The target was a BadM/Rrf2-like transcriptional regulator from Bacillota.

Target sequence: MQLSRQGDYAIRTVLELAKVYPETLAIKHIATKQDIPLPFLKKIIQSLAKSGLVETIRGAQGGVKLWSPPEKITLRHIIEAIDGPITINRCLMGENVCFRQPTCAVHRALAQAKQSFLTELEKHSVGSLLAAEAKARNQKTKSQR

Starting minibinder sequence: PSFREQDRFMRRWARRERRAFRRNGFDDERVDEDELFDPRSPAGRLWNEMNREFDRAEREFMQ

Modelled complex:
């Protein structure tokens, strides 16, 4: 499994929206600030909206805003909105995908690894990531004095 | 594939999308997001079709 470039852009987009939650940002503003090609930002926003993570606002004052508080949005939510359900191996894509599944020790081990990975992604909310970035900037500034 | 390779793949797709919109009579720079995100509009239907094609191609590219 590899984080897609779209997934990376989606995380960065949600972080920008979280900085101004609950305010709206223009789509072009986000594209410029994050250096994302505008057609792909529009695609990403459509996917995030379909998953219930953002709301698009119509009109001249329009744009995009988070649907939920940043503290309720996890990395898992964002990655799965863009790349679909997370799987590590083909045999984890659903029940009866592999003829070995009922007794496969490898399947059970990989299922446990998948669950650990999902649990780690769920630990990190957008709100906590913003707080961690703020701390890192403050520490970096002190070091550069 | 690296993020740089993914960015090149995405830029090629953006050019293809722009050409497809022009062939269908849309100004790709001026299509309003309200229209584009409406799945019942002609622009929205084309947009969703292009995105489904991109998702399929990206899955093969990413393996």

The structures and effects on binding described here were computed rather than measured, and are best read as plausible estimates.

Design 1 made the substitution F37Y in helix 2 of the binder, where F37 lay against target K42, Q46 and T56. Predicted affinity was essentially unchanged, and the starting sequence remained the incumbent, the best design so far. Y37 kept those contacts and added a hydrogen bond to the backbone of target K42. The new bond may only have repaid the cost of taking a hydroxyl out of water.

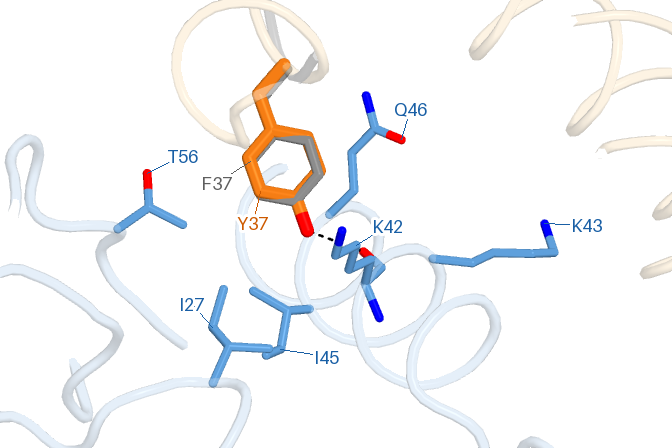
Binder F37Y, with the old side chain in gray, the new one in orange, and target I27, K42, K43, I45, Q46 and T56 in blue. Throughout, dashed lines are the polar contacts of just the one model drawn; a bond that most other predictions lack is treated as absent in the text.

Design 2 carried F54Y in helix 3, at a binder phenylalanine that rested on target F40 and K43. It was predicted to bind about as well as the incumbent and was not kept. Y54 touched the same residues, which suggested that the ring did the work and the hydroxyl was merely tolerated.

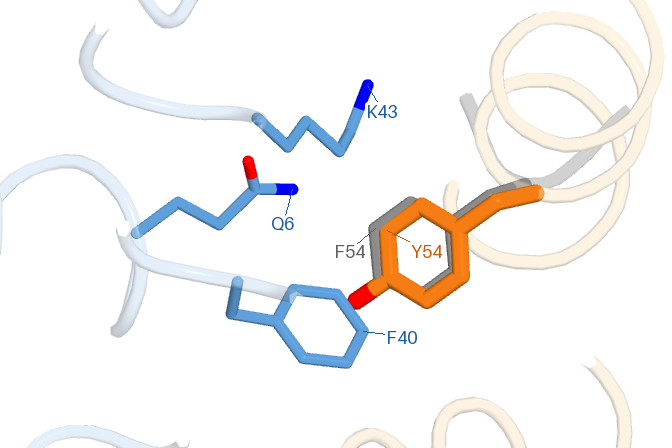
Binder F54Y beside target Q6, F40 and K43.

Design 3 tried F54W, putting a larger ring in place of the same phenylalanine next to target F40 and K43. The substitution was expected neither to help nor to hurt, so F54 stayed. W54 still met target K43 but exchanged target F40 for target Q6, and the binder shifted. Binder F3 reached target Q2, binder Q6 reached target S4, and the salt bridge to target K42 passed from binder E33 to E17. Binder D34 and F37 stopped packing against target R58 and K42, respectively. These gains and losses may have roughly cancelled.

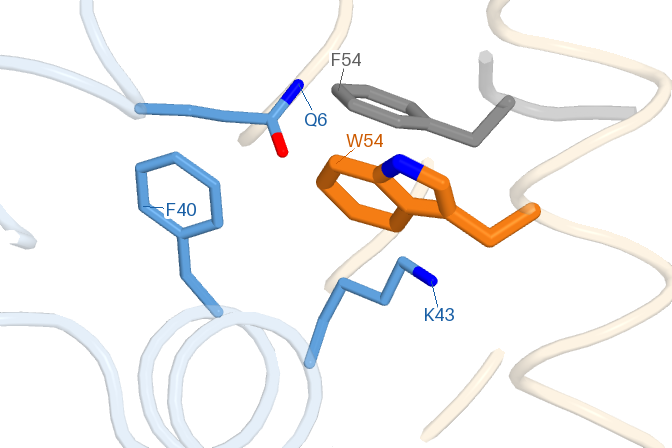
Binder F54W with target Q6, F40 and K43.

Design 4 introduced F3W in helix 1, where binder F3 sat against target R5 and D8. Predicted affinity increased, and this design became the incumbent. W3 kept both neighbors, extended onto target L3 and S4, and formed a hydrogen bond to the backbone of L3. Tryptophan offers a broader face than phenylalanine and a ring NH that can donate a hydrogen bond, and both features probably suited this stretch near the target's N terminus.

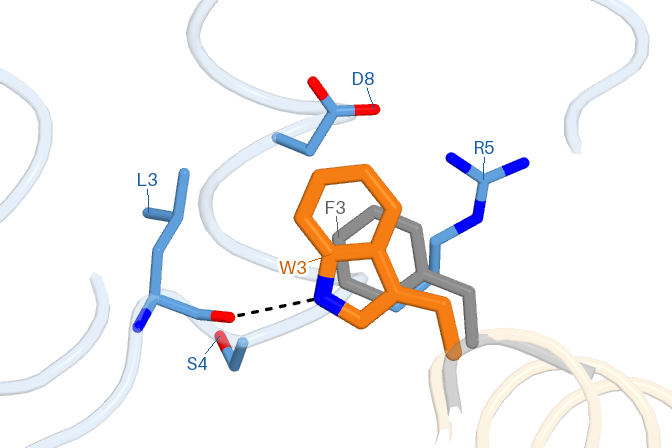
Binder F3W among target L3, S4, R5 and D8.

Design 5 applied F37Y to the incumbent carrying W3, in which binder F37 contacted target K42, I45, Q46 and T56. It was predicted to bind worse and was set aside. The complex could not be placed reliably, so Y37 had no contacts to interpret. Why a previously neutral substitution was unfavorable here remained unclear.

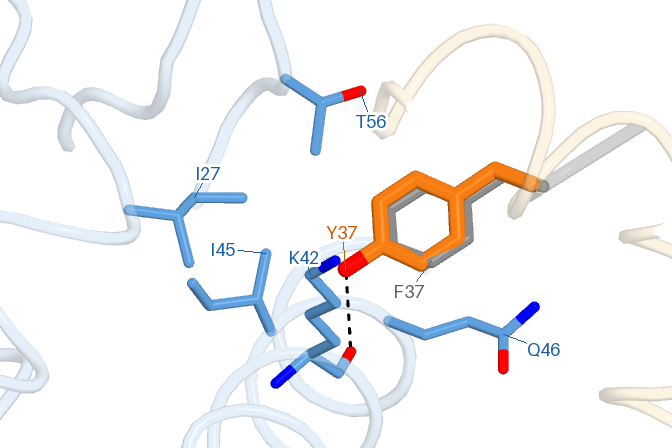
Binder F37Y with target I27, K42, I45, Q46 and T56.

Design 6 combined Q6H, E29D and N48T. Binder Q6, in helix 1, lay along target R5 and hydrogen-bonded to its backbone. Binder E29, in a loop, only grazed target K28, and binder N48, in helix 3, just brushed target Q46. The variant was expected to be a much weaker binder, and none of its substitutions was adopted. No dependable binding arrangement emerged. Losing the glutamine's backbone bond was a plausible cause, but the effects of the three changes could not be separated.

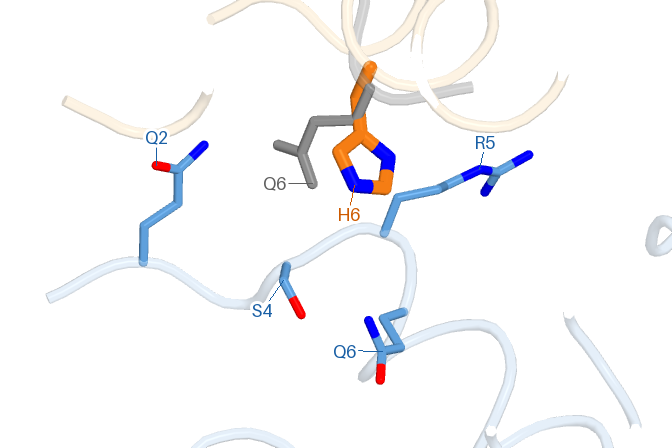
Binder Q6H, with the variant laid onto the earlier design's pose, near target Q2, S4, R5 and Q6.

Design 7 made E29D alone, shortening the acidic binder side chain that skimmed target K28. The substitution was expected to hurt, and the incumbent stood. D29 made the same marginal contact with K28, so the interface did not explain the result. A change in the loop's preferred shape was one possibility.

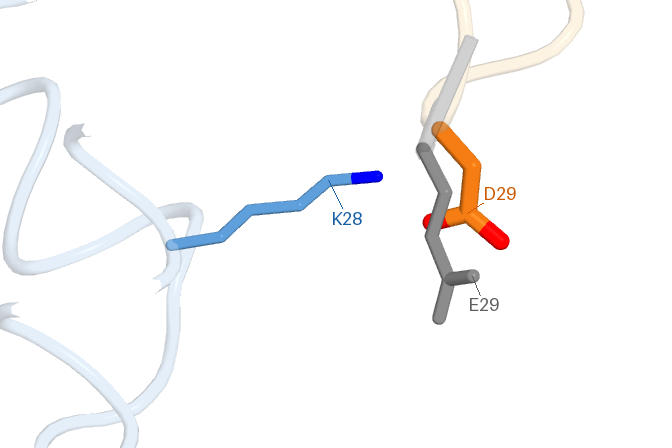
Binder E29D near target K28.

Design 8 carried W47F in helix 3. Binder W47 lay across target P39, K42 and K43 and hydrogen-bonded to target Q46. Predicted affinity decreased sharply, and W47 was retained. The variant's position on the target was uncertain. Phenylalanine lacks the ring NH and would cover less of the lysines' hydrocarbon stems, so it probably gave up both the hydrogen bond and some packing.

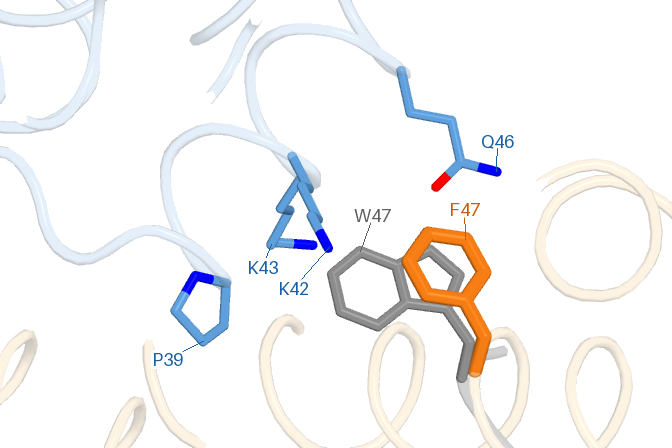
Binder W47F, superimposed on the earlier design's pose, with target P39, K42, K43 and Q46.

Design 9 introduced D34E in helix 2, where binder D34 leaned on target R58 and formed a salt bridge with it. It was predicted to bind better and became the incumbent, now carrying F3W and D34E. E34 made the same kinds of contact with R58, while binder F37 lost its packing with target K42 and binder W47 lost target P39. The extra methylene may have let the carboxylate meet the arginine with less strain, although the contacts themselves showed no clear gain.

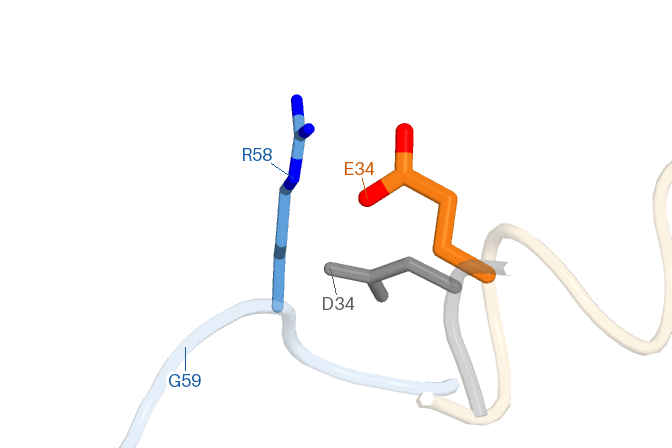
Binder D34E beside target R58 and G59.

Design 10 made W47F in this new incumbent, where binder W47 still rested on target K42 and K43 and bonded to target Q46. It was predicted to bind far worse and was dropped. Once more the phenylalanine variant gave no trustworthy pose. The same result in two backgrounds strengthened the inference that this site needed tryptophan's size, its hydrogen bond donor, or both.

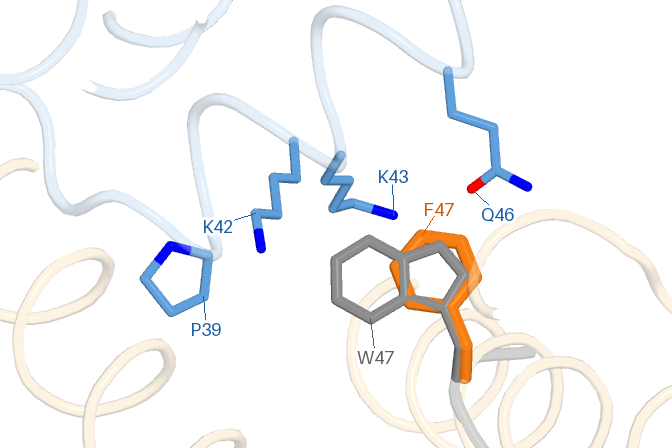
Binder W47F, overlaid on the earlier design's pose, beside target P39, K42, K43 and Q46.

Design 11 returned to E29D, with binder E29 now making a glancing contact with target K42. The substitution was expected to hurt considerably, and the incumbent was unchanged. No reliable complex was obtained. So light a contact could hardly account for so large an effect, and the cause stayed unresolved.

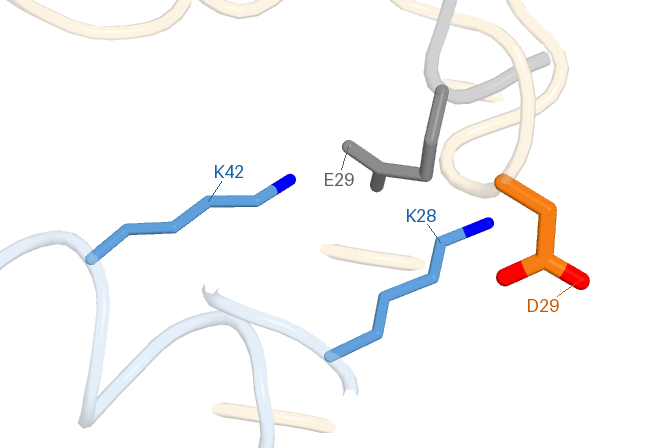
Binder E29D with target K28 and K42.

Design 12 placed F37Y in the same background, where binder F37 nestled against target I45, Q46 and T56. Predicted affinity decreased steeply, so F37 stayed. The binding mode was too uncertain to assign contacts to Y37. Since tyrosine had fitted in design 1, a simple lack of room was an incomplete explanation, and its effect seemed to depend on the rest of the binder.

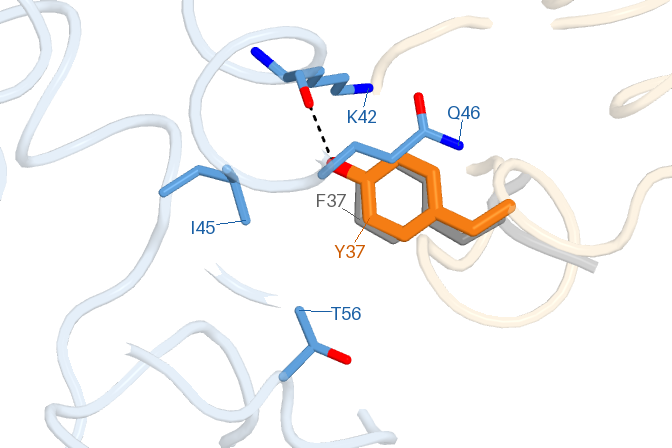
Binder F37Y near target K42, I45, Q46 and T56.

Design 13 tried N51Y in helix 3, where binder N51 touched target K43 and hydrogen-bonded to target Q46. It was expected to be a far weaker binder and was not carried forward. The variant could not be positioned with confidence. A bulky ring one helical turn from both binder W47 and F54 may have crowded the patch around target K43.

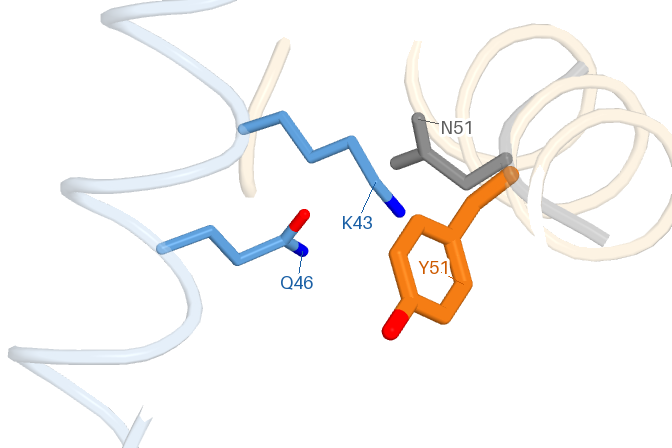
Binder N51Y, laid onto the earlier design's pose, with target K43 and Q46.

Design 14 made Q6D, replacing the binder glutamine that ran alongside target R5 and bonded to its backbone. It was predicted to bind much worse, and the glutamine was kept. There was no credible pose to inspect. Although an acid beside an arginine could look attractive, aspartate is shorter and lacks the amide's hydrogen bond donor, so it probably could not reproduce the backbone contact.

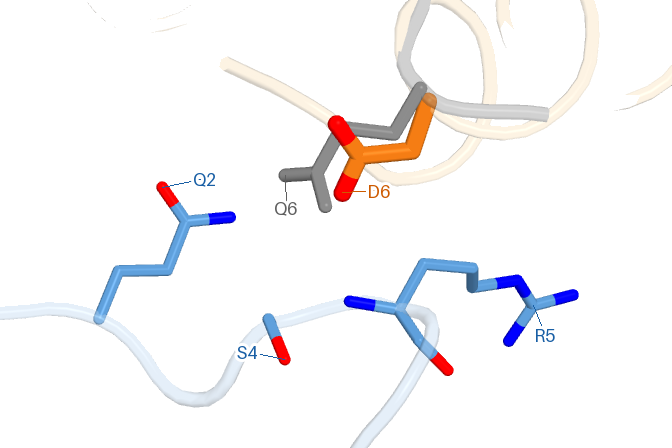
Binder Q6D, superimposed on the earlier design's pose, near target Q2, S4 and R5.

Design 15 combined M10I, E29D and F37Y. Binder M10, in helix 1, lay against target R5, Y9 and F40. Binder E29 grazed target K42, and binder F37 contacted target I45, Q46 and T56. Predicted affinity increased greatly, and all three substitutions joined F3W and D34E in the new incumbent.

I10 kept target R5 and F40 but left Y9, and D29 lightly touched target K28. Y37 hydrogen-bonded to the backbone of target K42 and packed only against target Q46. Elsewhere, binder L36 settled onto target K42, and the hydrogen bond from binder N51 moved from target Q46 to K43. The compact, branched isoleucine may have let the binder seat in a way that suited the tyrosine. However, M10I was never tested alone, so the gain could be assigned only to the combination, in which the other two substitutions had each been unfavorable alone in the same background.

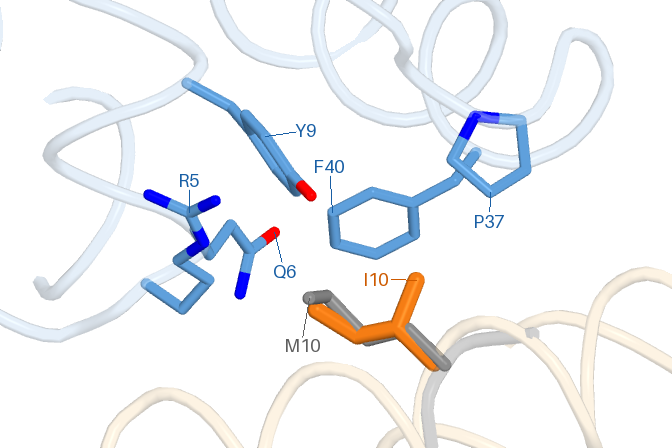
Binder M10I among target R5, Q6, Y9, P37 and F40.

Design 16 introduced N51V at the binder asparagine that now both rested on and hydrogen-bonded to target K43. Predicted affinity held about level, and the incumbent kept N51. V51 preserved the packing without the hydrogen bond, suggesting that the bond added little or that nonpolar contact made up for it. Taken with N51Y, though in a different background, this pointed to size mattering more than polarity here.

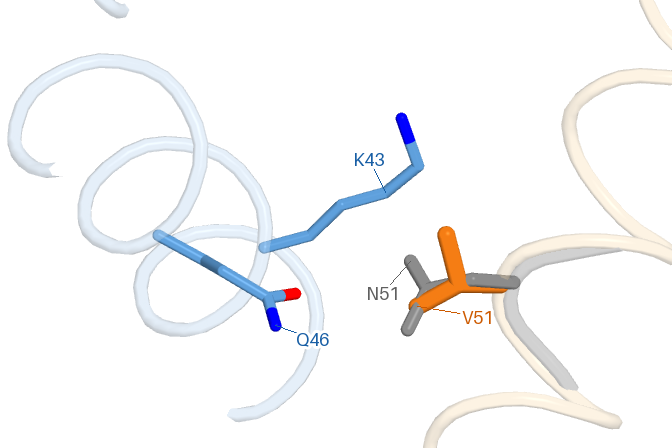
Binder N51V beside target K43 and Q46.

Design 17 carried Q6A, trimming the binder glutamine that still lay along target R5 and bonded to its backbone. It was expected to be a weaker binder and was not adopted. A6 scarcely reached R5. Binder W3 also lost its packing and backbone hydrogen bond with target L3, and binder D7 no longer packed against target R5. The glutamine therefore seemed to help hold the start of helix 1 in place, beyond making its own bond.

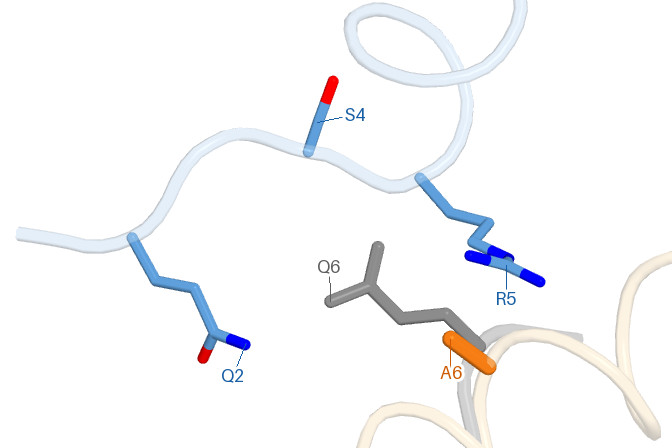
Binder Q6A with target Q2, S4 and R5.

The best design overall was design 15, carrying F3W, M10I, E29D, D34E and F37Y. It was predicted to bind far better than the starting sequence, and its interface was modelled with confidence.

Final sequence: PSWREQDRFIRRWARRERRAFRRNGFDDDRVDEEELYDPRSPAGRLWNEMNREFDRAEREFMQ

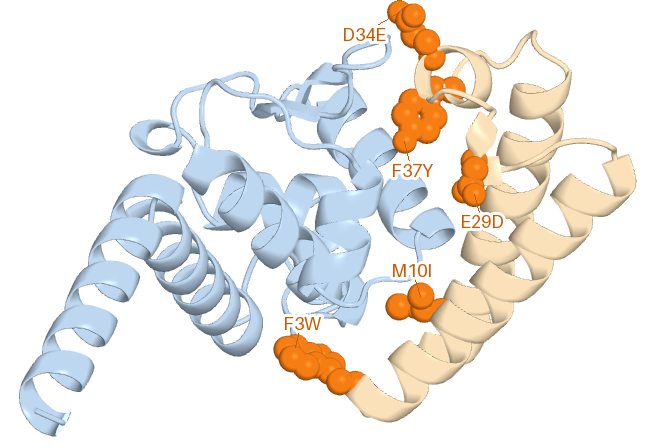
The whole final complex, with the target in pale blue, the binder in pale orange, and side chains that differ from the start as orange spheres.

The predictions favored a binder whose first helix engaged the target's N-terminal segment through both packing and backbone hydrogen bonds. That meant tryptophan at binder position 3, bonded to target L3, and glutamine at position 6, bonded to target R5. Binder D7 added a salt bridge to target R5 and a hydrogen bond to target Y9. Further along, binder I10, W13 and A14 covered the nonpolar patch of target P37, P39 and F40, while binder R11 paired with target D35. None of these supporting positions was varied alone, so their roles rested on the modelled contacts.

Around target K42, K43 and Q46, the predictions favored tryptophan at binder position 47, a small residue such as asparagine or valine at 51, and an aromatic ring at 54, where phenylalanine, tyrosine and tryptophan fared alike. Acidic binder residues met the target's positive charges: E33 with K42, D55 with K43, and E34 with R58, where glutamate was preferred to aspartate.

The changes to avoid, by these predictions, were shrinking binder W47 to phenylalanine, shortening binder Q6 to aspartate or alanine, and putting a large ring at position 51. Binder Y37 and D29 brought no benefit as single substitutions and were usually expected to hurt, so the predictions favored them only together and alongside I10.